# Changing a minibinder for a sigma factor domain protein, side chain by side chain

The target is the RNA polymerase sigma factor 70 region 4 type 2 domain-containing protein from Amycolatopsis antarctica.

Target sequence: MDSVIHRIAREAGLSRARSGRLRRRLAESPRWQALIAPARTDHGARRVRARVIAEVRAELAPRTDTSTLQRAVHTAVLLDEVSLLPPRQRYALWSAAIEGRPAADIARRTGWTASQVHRLLGSALTTVTVRAQRW

Starting minibinder: MSRHEEVLAELKRRVDAQDFLEPQHKANIKRLLEEQAEELERRGESAENLFYVYNFLIRLARRAKQ

Every structure and binding change described here is a computer prediction, not a laboratory observation.

## Y52→A + A61→V

How does Y52→A + A61→V change binding? It is predicted to boost it greatly. The starting design has no reliable docked position, but this variant does: the binder's third helix puts A52 against target T129 and Q133, and V61 against target I98. Removing a bulky ring may let the helix settle while valine adds hydrophobic surface, though neither change is tested alone. This variant becomes the reference, the design to beat.

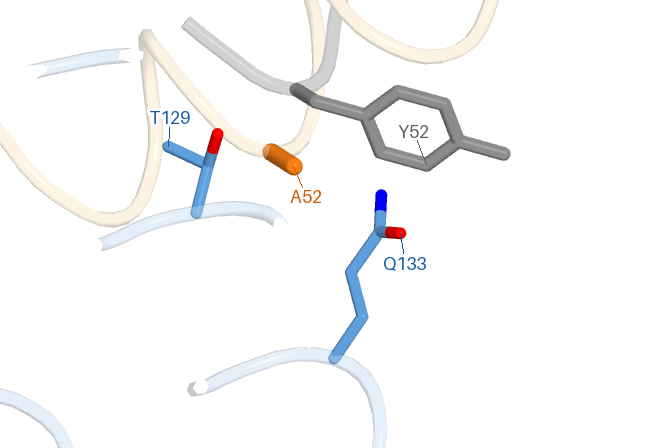
Y52→A beside target T129 and Q133, with the old side chain gray, the new one orange and target residues blue. These views use one predicted model apiece and draw its polar contacts as dashes; only those that persist from model to model count as bonds in the text.

## F56→M + L60→Q

Is F56→M + L60→Q harmful or helpful to the complex? Very harmful, the model says, and no dependable pose remains. In the reference, F56 nestles among target L78, V82, L93, L125, V128 and T129, while L60 meets target L93 and I98. A flexible chain and a polar amide probably suit this greasy surface poorly. Both changes are dropped.

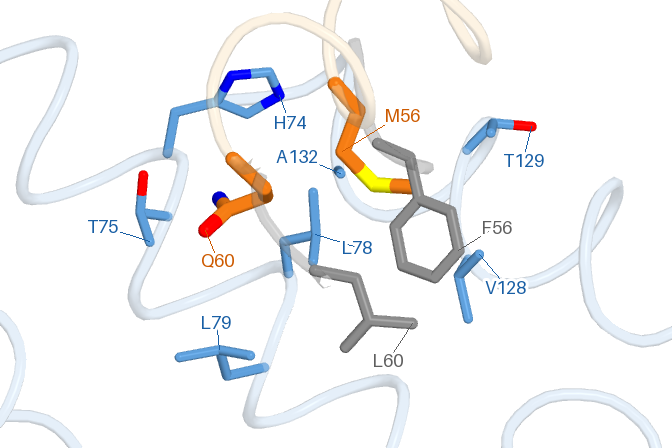
F56→M + L60→Q laid onto the earlier design's pose, near target L78, L79, V128 and T129.

## N49→M

Would N49→M bind better or worse than the reference? Worse; predicted binding drops. N49, on the third helix, has no consistent partner. Methionine reaches target T129, but A52 loses that same residue and V61 loses target I98. The new contact seems to come at the expense of the helix's fit, so N49 stays.

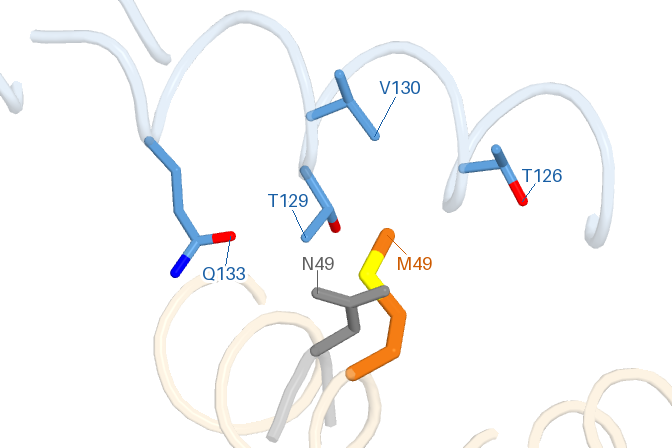
N49→M near target T126, T129, V130 and Q133.

## E35→F

What does E35→F do to binding? It improves it in the model. E35, on the binder's second helix, touches and hydrogen-bonds to target H118. Phenylalanine gives up the bond but covers target H118, L121 and G122. Glycine has no side chain, which plausibly leaves room for a flat ring.

Elsewhere, Q36 gains a hydrogen bond to target T126 and R59 meets target T75, while A52 loses target Q133. F35 joins the reference.

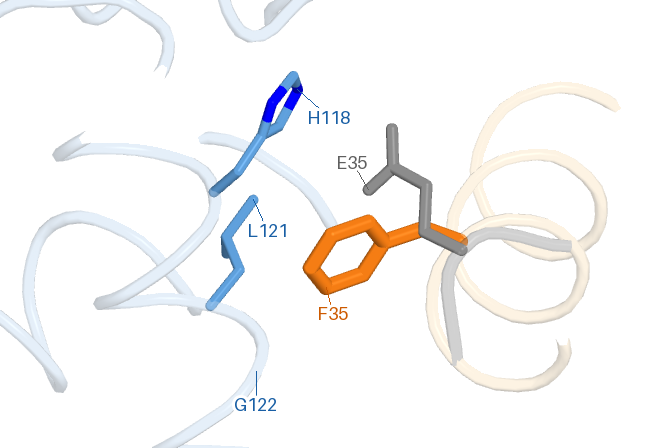
E35→F with target H118, L121 and G122.

## V61→M + R63→T

Does V61→M + R63→T help or harm the complex? It is predicted to harm it badly, leaving no trustworthy pose. V61 only grazes target A97 and I98. R63 lies against target L79 and E11, forming a salt bridge with the latter, although it also sits near the positive target R10. Methionine may crowd its site, or threonine may be too short and too poor a helix former. The reference stands.

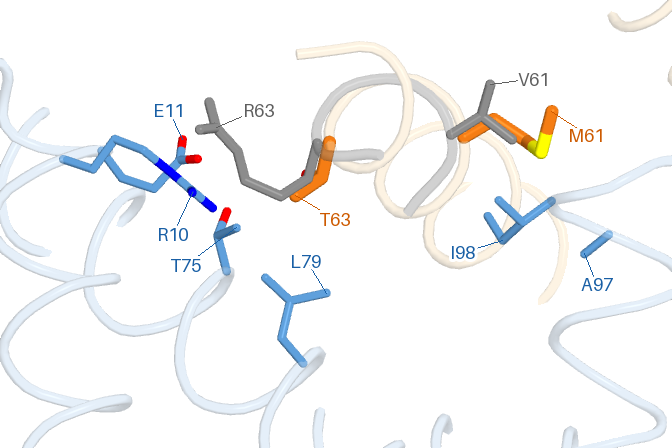
V61→M + R63→T with target R10, E11, L79, A97 and I98.

## A52→D + F56→P

Is A52→D + F56→P worth ordering over the reference? No; expected binding falls sharply, and the model cannot place the binder with confidence. Aspartate puts a charge where alanine rests on target T129. Proline removes the ring that spans the target's hydrophobic patch and tends to break helices. Either could be enough, and neither is kept.

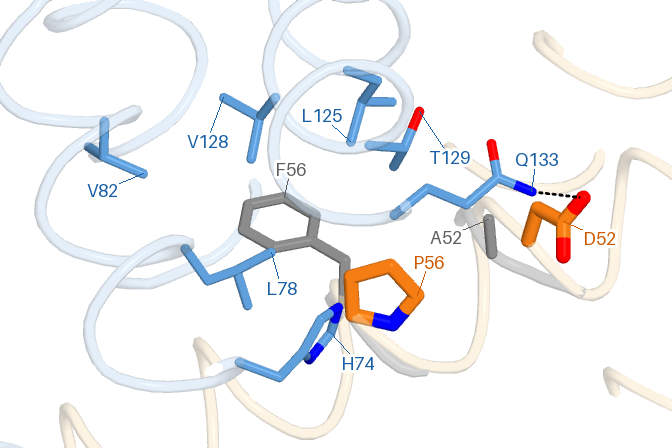
A52→D + F56→P near target L78, V82, L125, V128 and T129.

## R59→K + V61→T

How does R59→K + V61→T affect binding? It erodes predicted binding severely. R59 hydrogen-bonds to target H74 and lies along target H74, T75 and L78. Lysine hydrogen-bonds to H74 and T75 but loses the packing, while T61 brushes target A97 and I98 much as valine does.

Binder H25 gains a hydrogen bond to the backbone of target A97, but F35 slips off target L121 and G122, and A64 off target W94. The added polar bonds apparently cannot repay the lost hydrophobic contact. The pair is set aside.

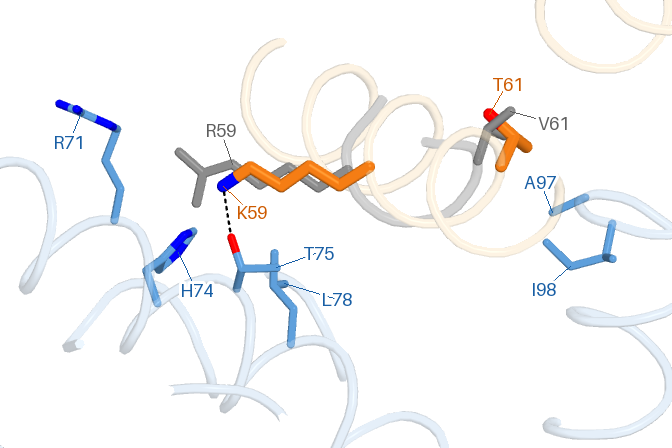
R59→K + V61→T with target H74, T75, L78, A97 and I98.

## R59→W + R63→K

Is R59→W + R63→K a help or a hindrance? A major hindrance, by prediction. Tryptophan covers target T75, L78 and L79 but has no hydrogen bond to target H74. K63 keeps the salt bridge to target E11 without arginine's packing on E11 and L79. These modest shifts do not clearly explain so large a drop. The reference is unchanged.

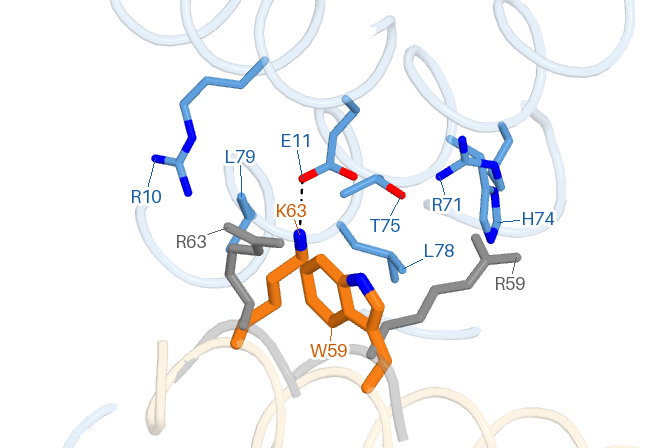
R59→W + R63→K with target E11, H74, T75, L78 and L79.

## R59→E + R63→E

Should R59→E + R63→E bind better or worse than the reference? Better; computed binding improves. R63 pairs with target E11 but sits beside the like charge of target R10. E63 instead forms salt bridges with target R7 and R10, and still touches target L79.

E59 keeps contact with target T75, loses H74 and L78, and lies near the negative E11. The two salt bridges look like the source of the gain, but the changes are not separated. Both enter the reference.

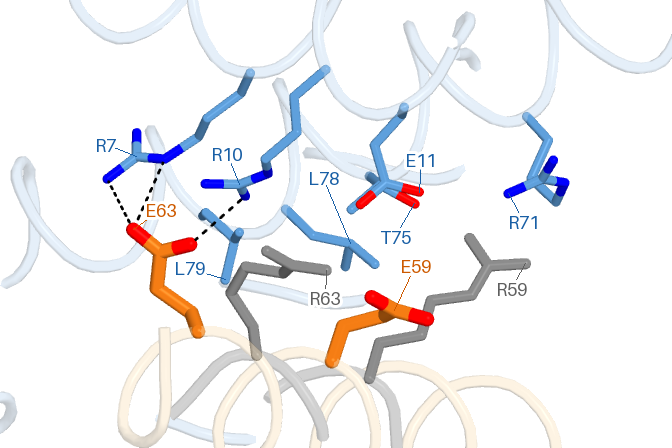
R59→E + R63→E with target R7, R10, E11, T75 and L79.

## L60→I

What happens to binding with L60→I? The prediction is a steep loss. Leucine contacts target L93, whereas isoleucine contacts target I98. E63 loses its bridge to target R7 and nears the like-charged E11, and E59 leaves target T75. F56 gains target T129, and N28 trades packing on target A97 for a hydrogen bond to the A96 backbone. Branching closer to the binder's backbone seems to shift the whole fit. L60 stays.

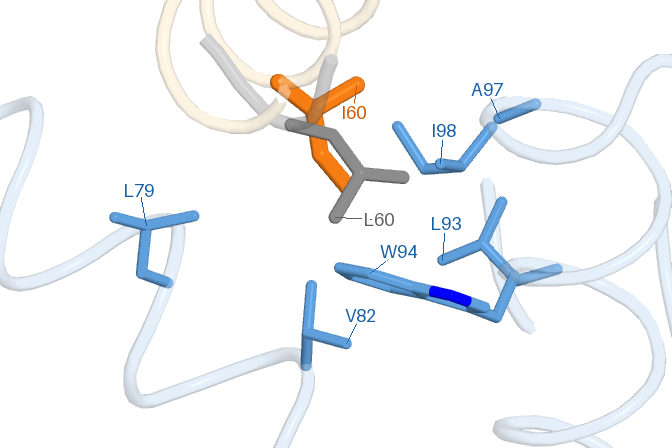
L60→I among target L79, V82, L93, W94, A97 and I98.

## L57→I

Is L57→I good or bad for the complex? Very bad in the model, which no longer finds a convincing pose. L57 rests against target L125 from the third helix. Isoleucine is the same size and similarly greasy, so shape is the likely problem. Leucine is retained.

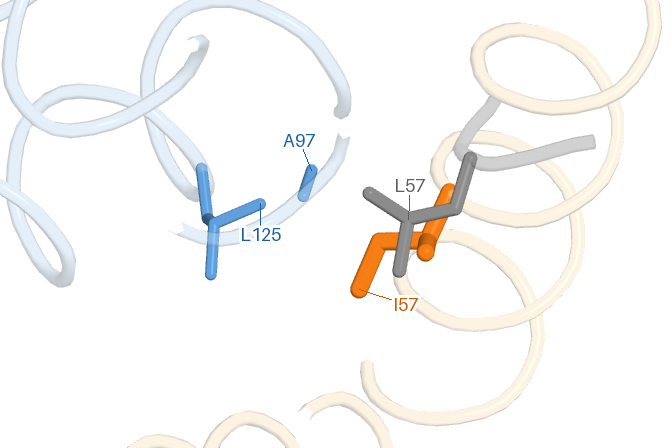
L57→I beside target A97 and L125.

## R43→T

Would R43→T be a better or worse order than the reference? Neither; predicted binding is about the same. R43, on the second helix, only skims target T126, and threonine makes no lasting contact. There is apparently little to lose here, and the reference keeps R43.

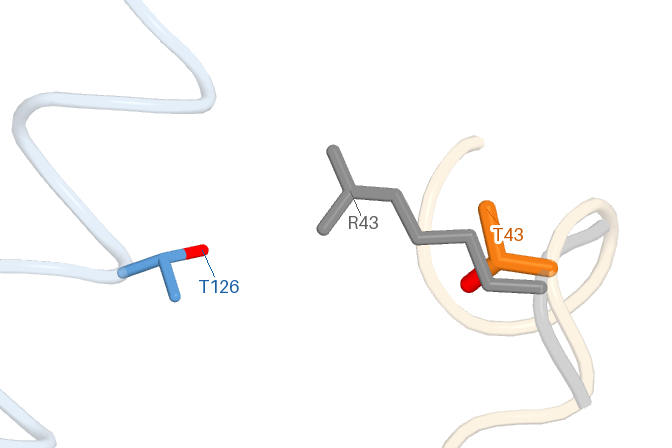
R43→T near target T126.

## L57→M

How does L57→M alter binding? It is expected to weaken it greatly. Methionine touches target A97 instead of L125, and binder V53 loses L125 too. Together with the isoleucine variant, this suggests that the site needs leucine's shape, not just any hydrophobic chain. L57 remains.

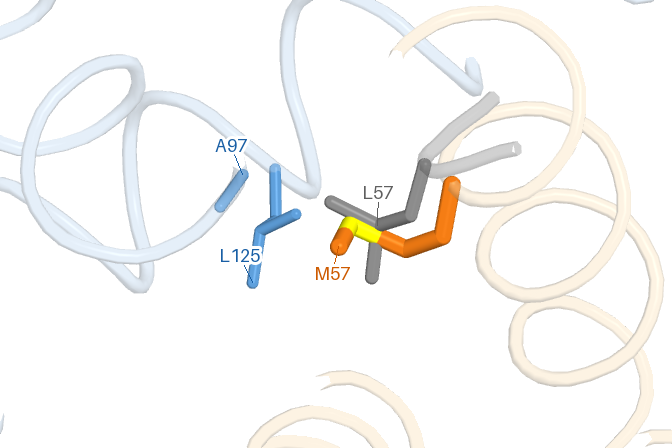
L57→M with target A97 and L125.

## H25→K + Q36→I

Is H25→K + Q36→I helpful or harmful? Strongly harmful by prediction, with no reliable pose left. Both positions are on the second helix. H25 lightly touches target A97 and I98, while Q36 lies on target L125 and hydrogen-bonds to target T126. Isoleucine's side chain cannot make that bond, but the new lysine may share the blame. Neither is adopted.

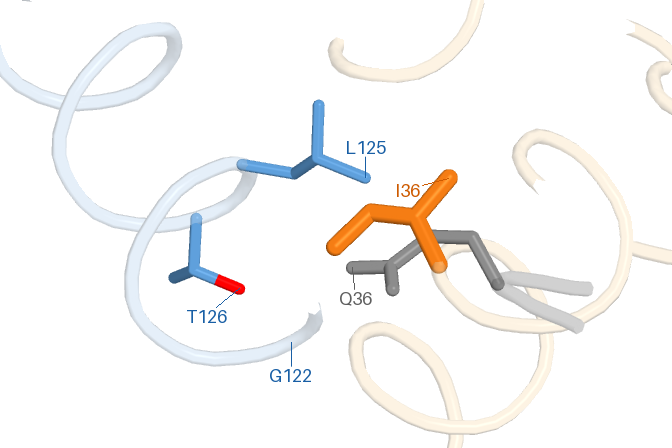
Q36→I near target G122, L125 and T126.

## Q36→R

Does Q36→R bind better or worse than the reference? Neither; it is modelled as roughly equal. Like glutamine, arginine has a long stem to lay on target L125 and a polar tip to bond with target T126. Binder L57 loses its L125 contact, with no evident net cost. The reference keeps Q36.

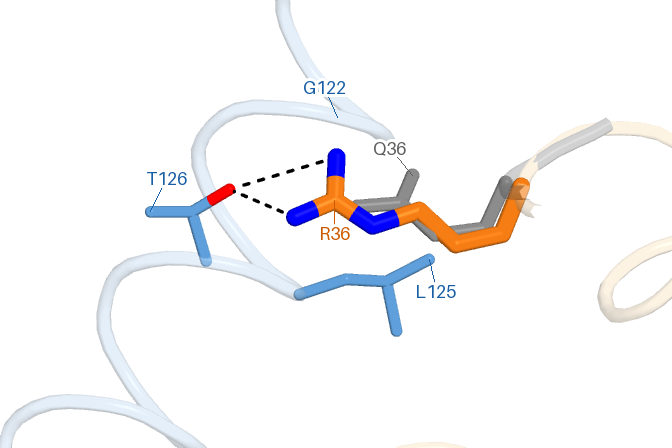
Q36→R with target G122, L125 and T126.

## Q36→N + V53→T

What does Q36→N + V53→T do to binding? It cuts predicted binding sharply. Both new residues still touch target L125, and N36 still bonds to target T126. Elsewhere, L32 gains target L125, R43 gains T126, and N49 hydrogen-bonds to target Q133.

However, N28 loses its packing and backbone hydrogen bond at target A97, and F35 leaves target G122. The shorter amide may pull the second helix out of place, or threonine's hydroxyl may sit poorly against leucine. Both are discarded.

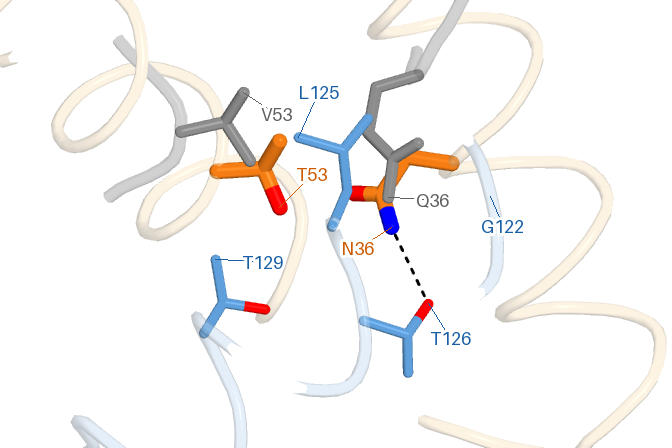
Q36→N + V53→T with target G122, L125, T126 and T129.

## V53→M

Does V53→M harm or help the complex? It harms it heavily, according to the model. Valine touches target L125, and methionine extends to T129 as well, while A52 gains target Q133. But L32 loses target L121 and L57 loses target L125. The longer chain may prop the surfaces apart, so V53 stays.

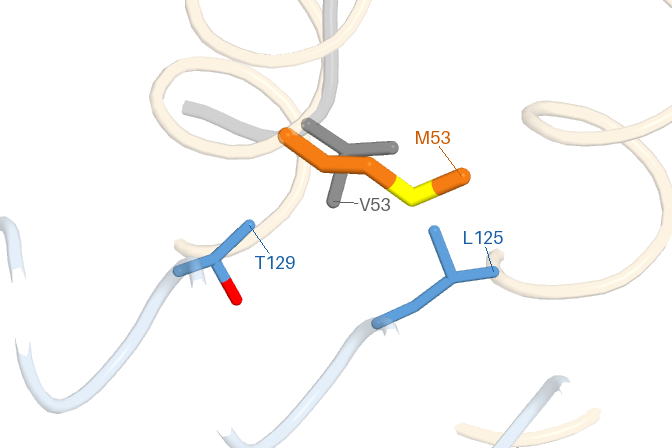
V53→M against target L125 and T129.

## L32→I

Is L32→I likely to bind better or worse than the reference? Worse; computed binding drops. Both side chains reach target A96, A97 and L121 from the second helix, but their neighbors shift. N28 moves its packing from target A97 to G100, F35 loses target L121, and Q36 loses its bond to target T126. Isoleucine's branching probably nudges the helix. L32 is kept.

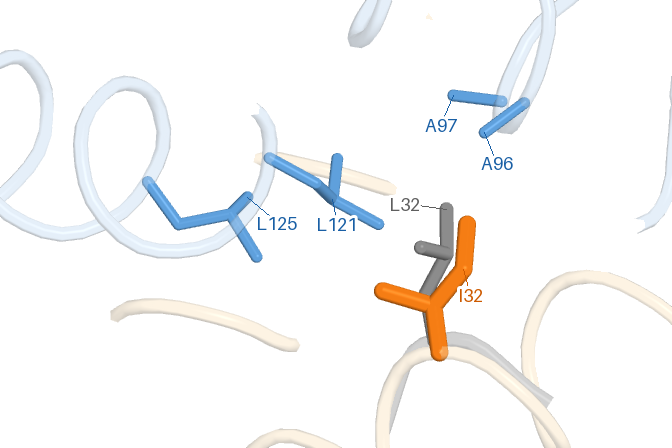
L32→I with target A96, A97, L121 and L125.

## L60→N

How does L60→N change binding? It is predicted to erode it drastically, and the pose becomes uncertain. Asparagine replaces leucine's contact with target L93 with a shorter, polar group that probably finds few partners among these hydrophobic residues. The reference keeps L60.

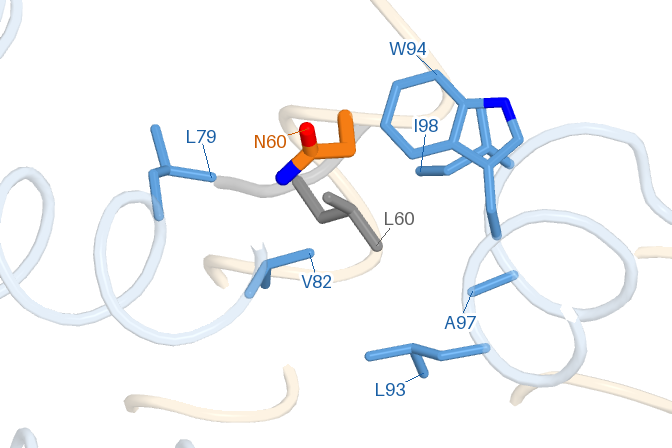
L60→N among target L79, V82, L93, W94, A97 and I98.

## The resulting design

The best design carries E35→F + Y52→A + R59→E + A61→V + R63→E. It is predicted to bind far better than the start, with a confidently modelled interface.

Final sequence: MSRHEEVLAELKRRVDAQDFLEPQHKANIKRLLEFQAEELERRGESAENLFAVYNFLIELVREAKQ

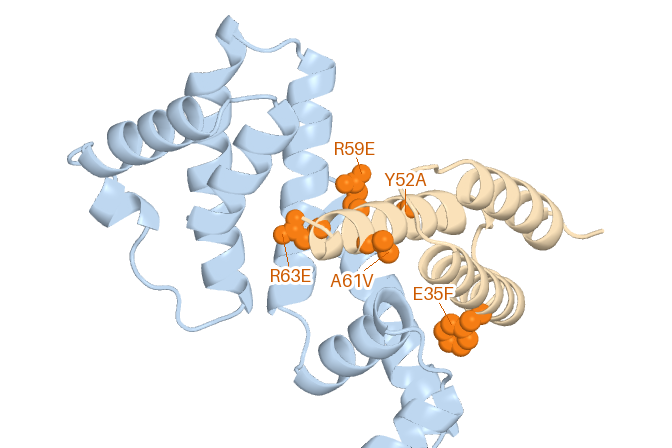
The whole final complex, with the target pale blue, the binder pale orange and side chains that differ from the start as orange spheres.

## What this target wants from a binder

The predictions favor a closely fitted hydrophobic core. On the binder's third helix, F56 spans target L78, V82, L93, L125 and V128, with V53 and L57 on target L125 and L60 on target L93. Compact residues flank them: A52 on target T129, V61 on I98, and A64 on W94 and I98. The cases for F56, A52 and V61 rest on paired changes.

On the second helix, the model favors leucine at 32, against target A96, A97 and L121, and an aromatic ring at 35, over target H118, L121 and G122. Position 36 suits a long polar chain, glutamine or arginine, that can reach target T126. Binder N28 and R31 add hydrogen bonds to the target backbone at A97 and G100, while R43 appears dispensable. At the charged edge, glutamates at 59 and 63 are favored as a pair, with E63 engaging target R7 and R10.

The predictions argue against polar residues or proline in the core, methionine at 49, 53 or 57, and isoleucine in place of leucine at 32, 57 or 60. On this surface, even a conservative swap or an extra contact can lower predicted binding if it unsettles the neighboring side chains.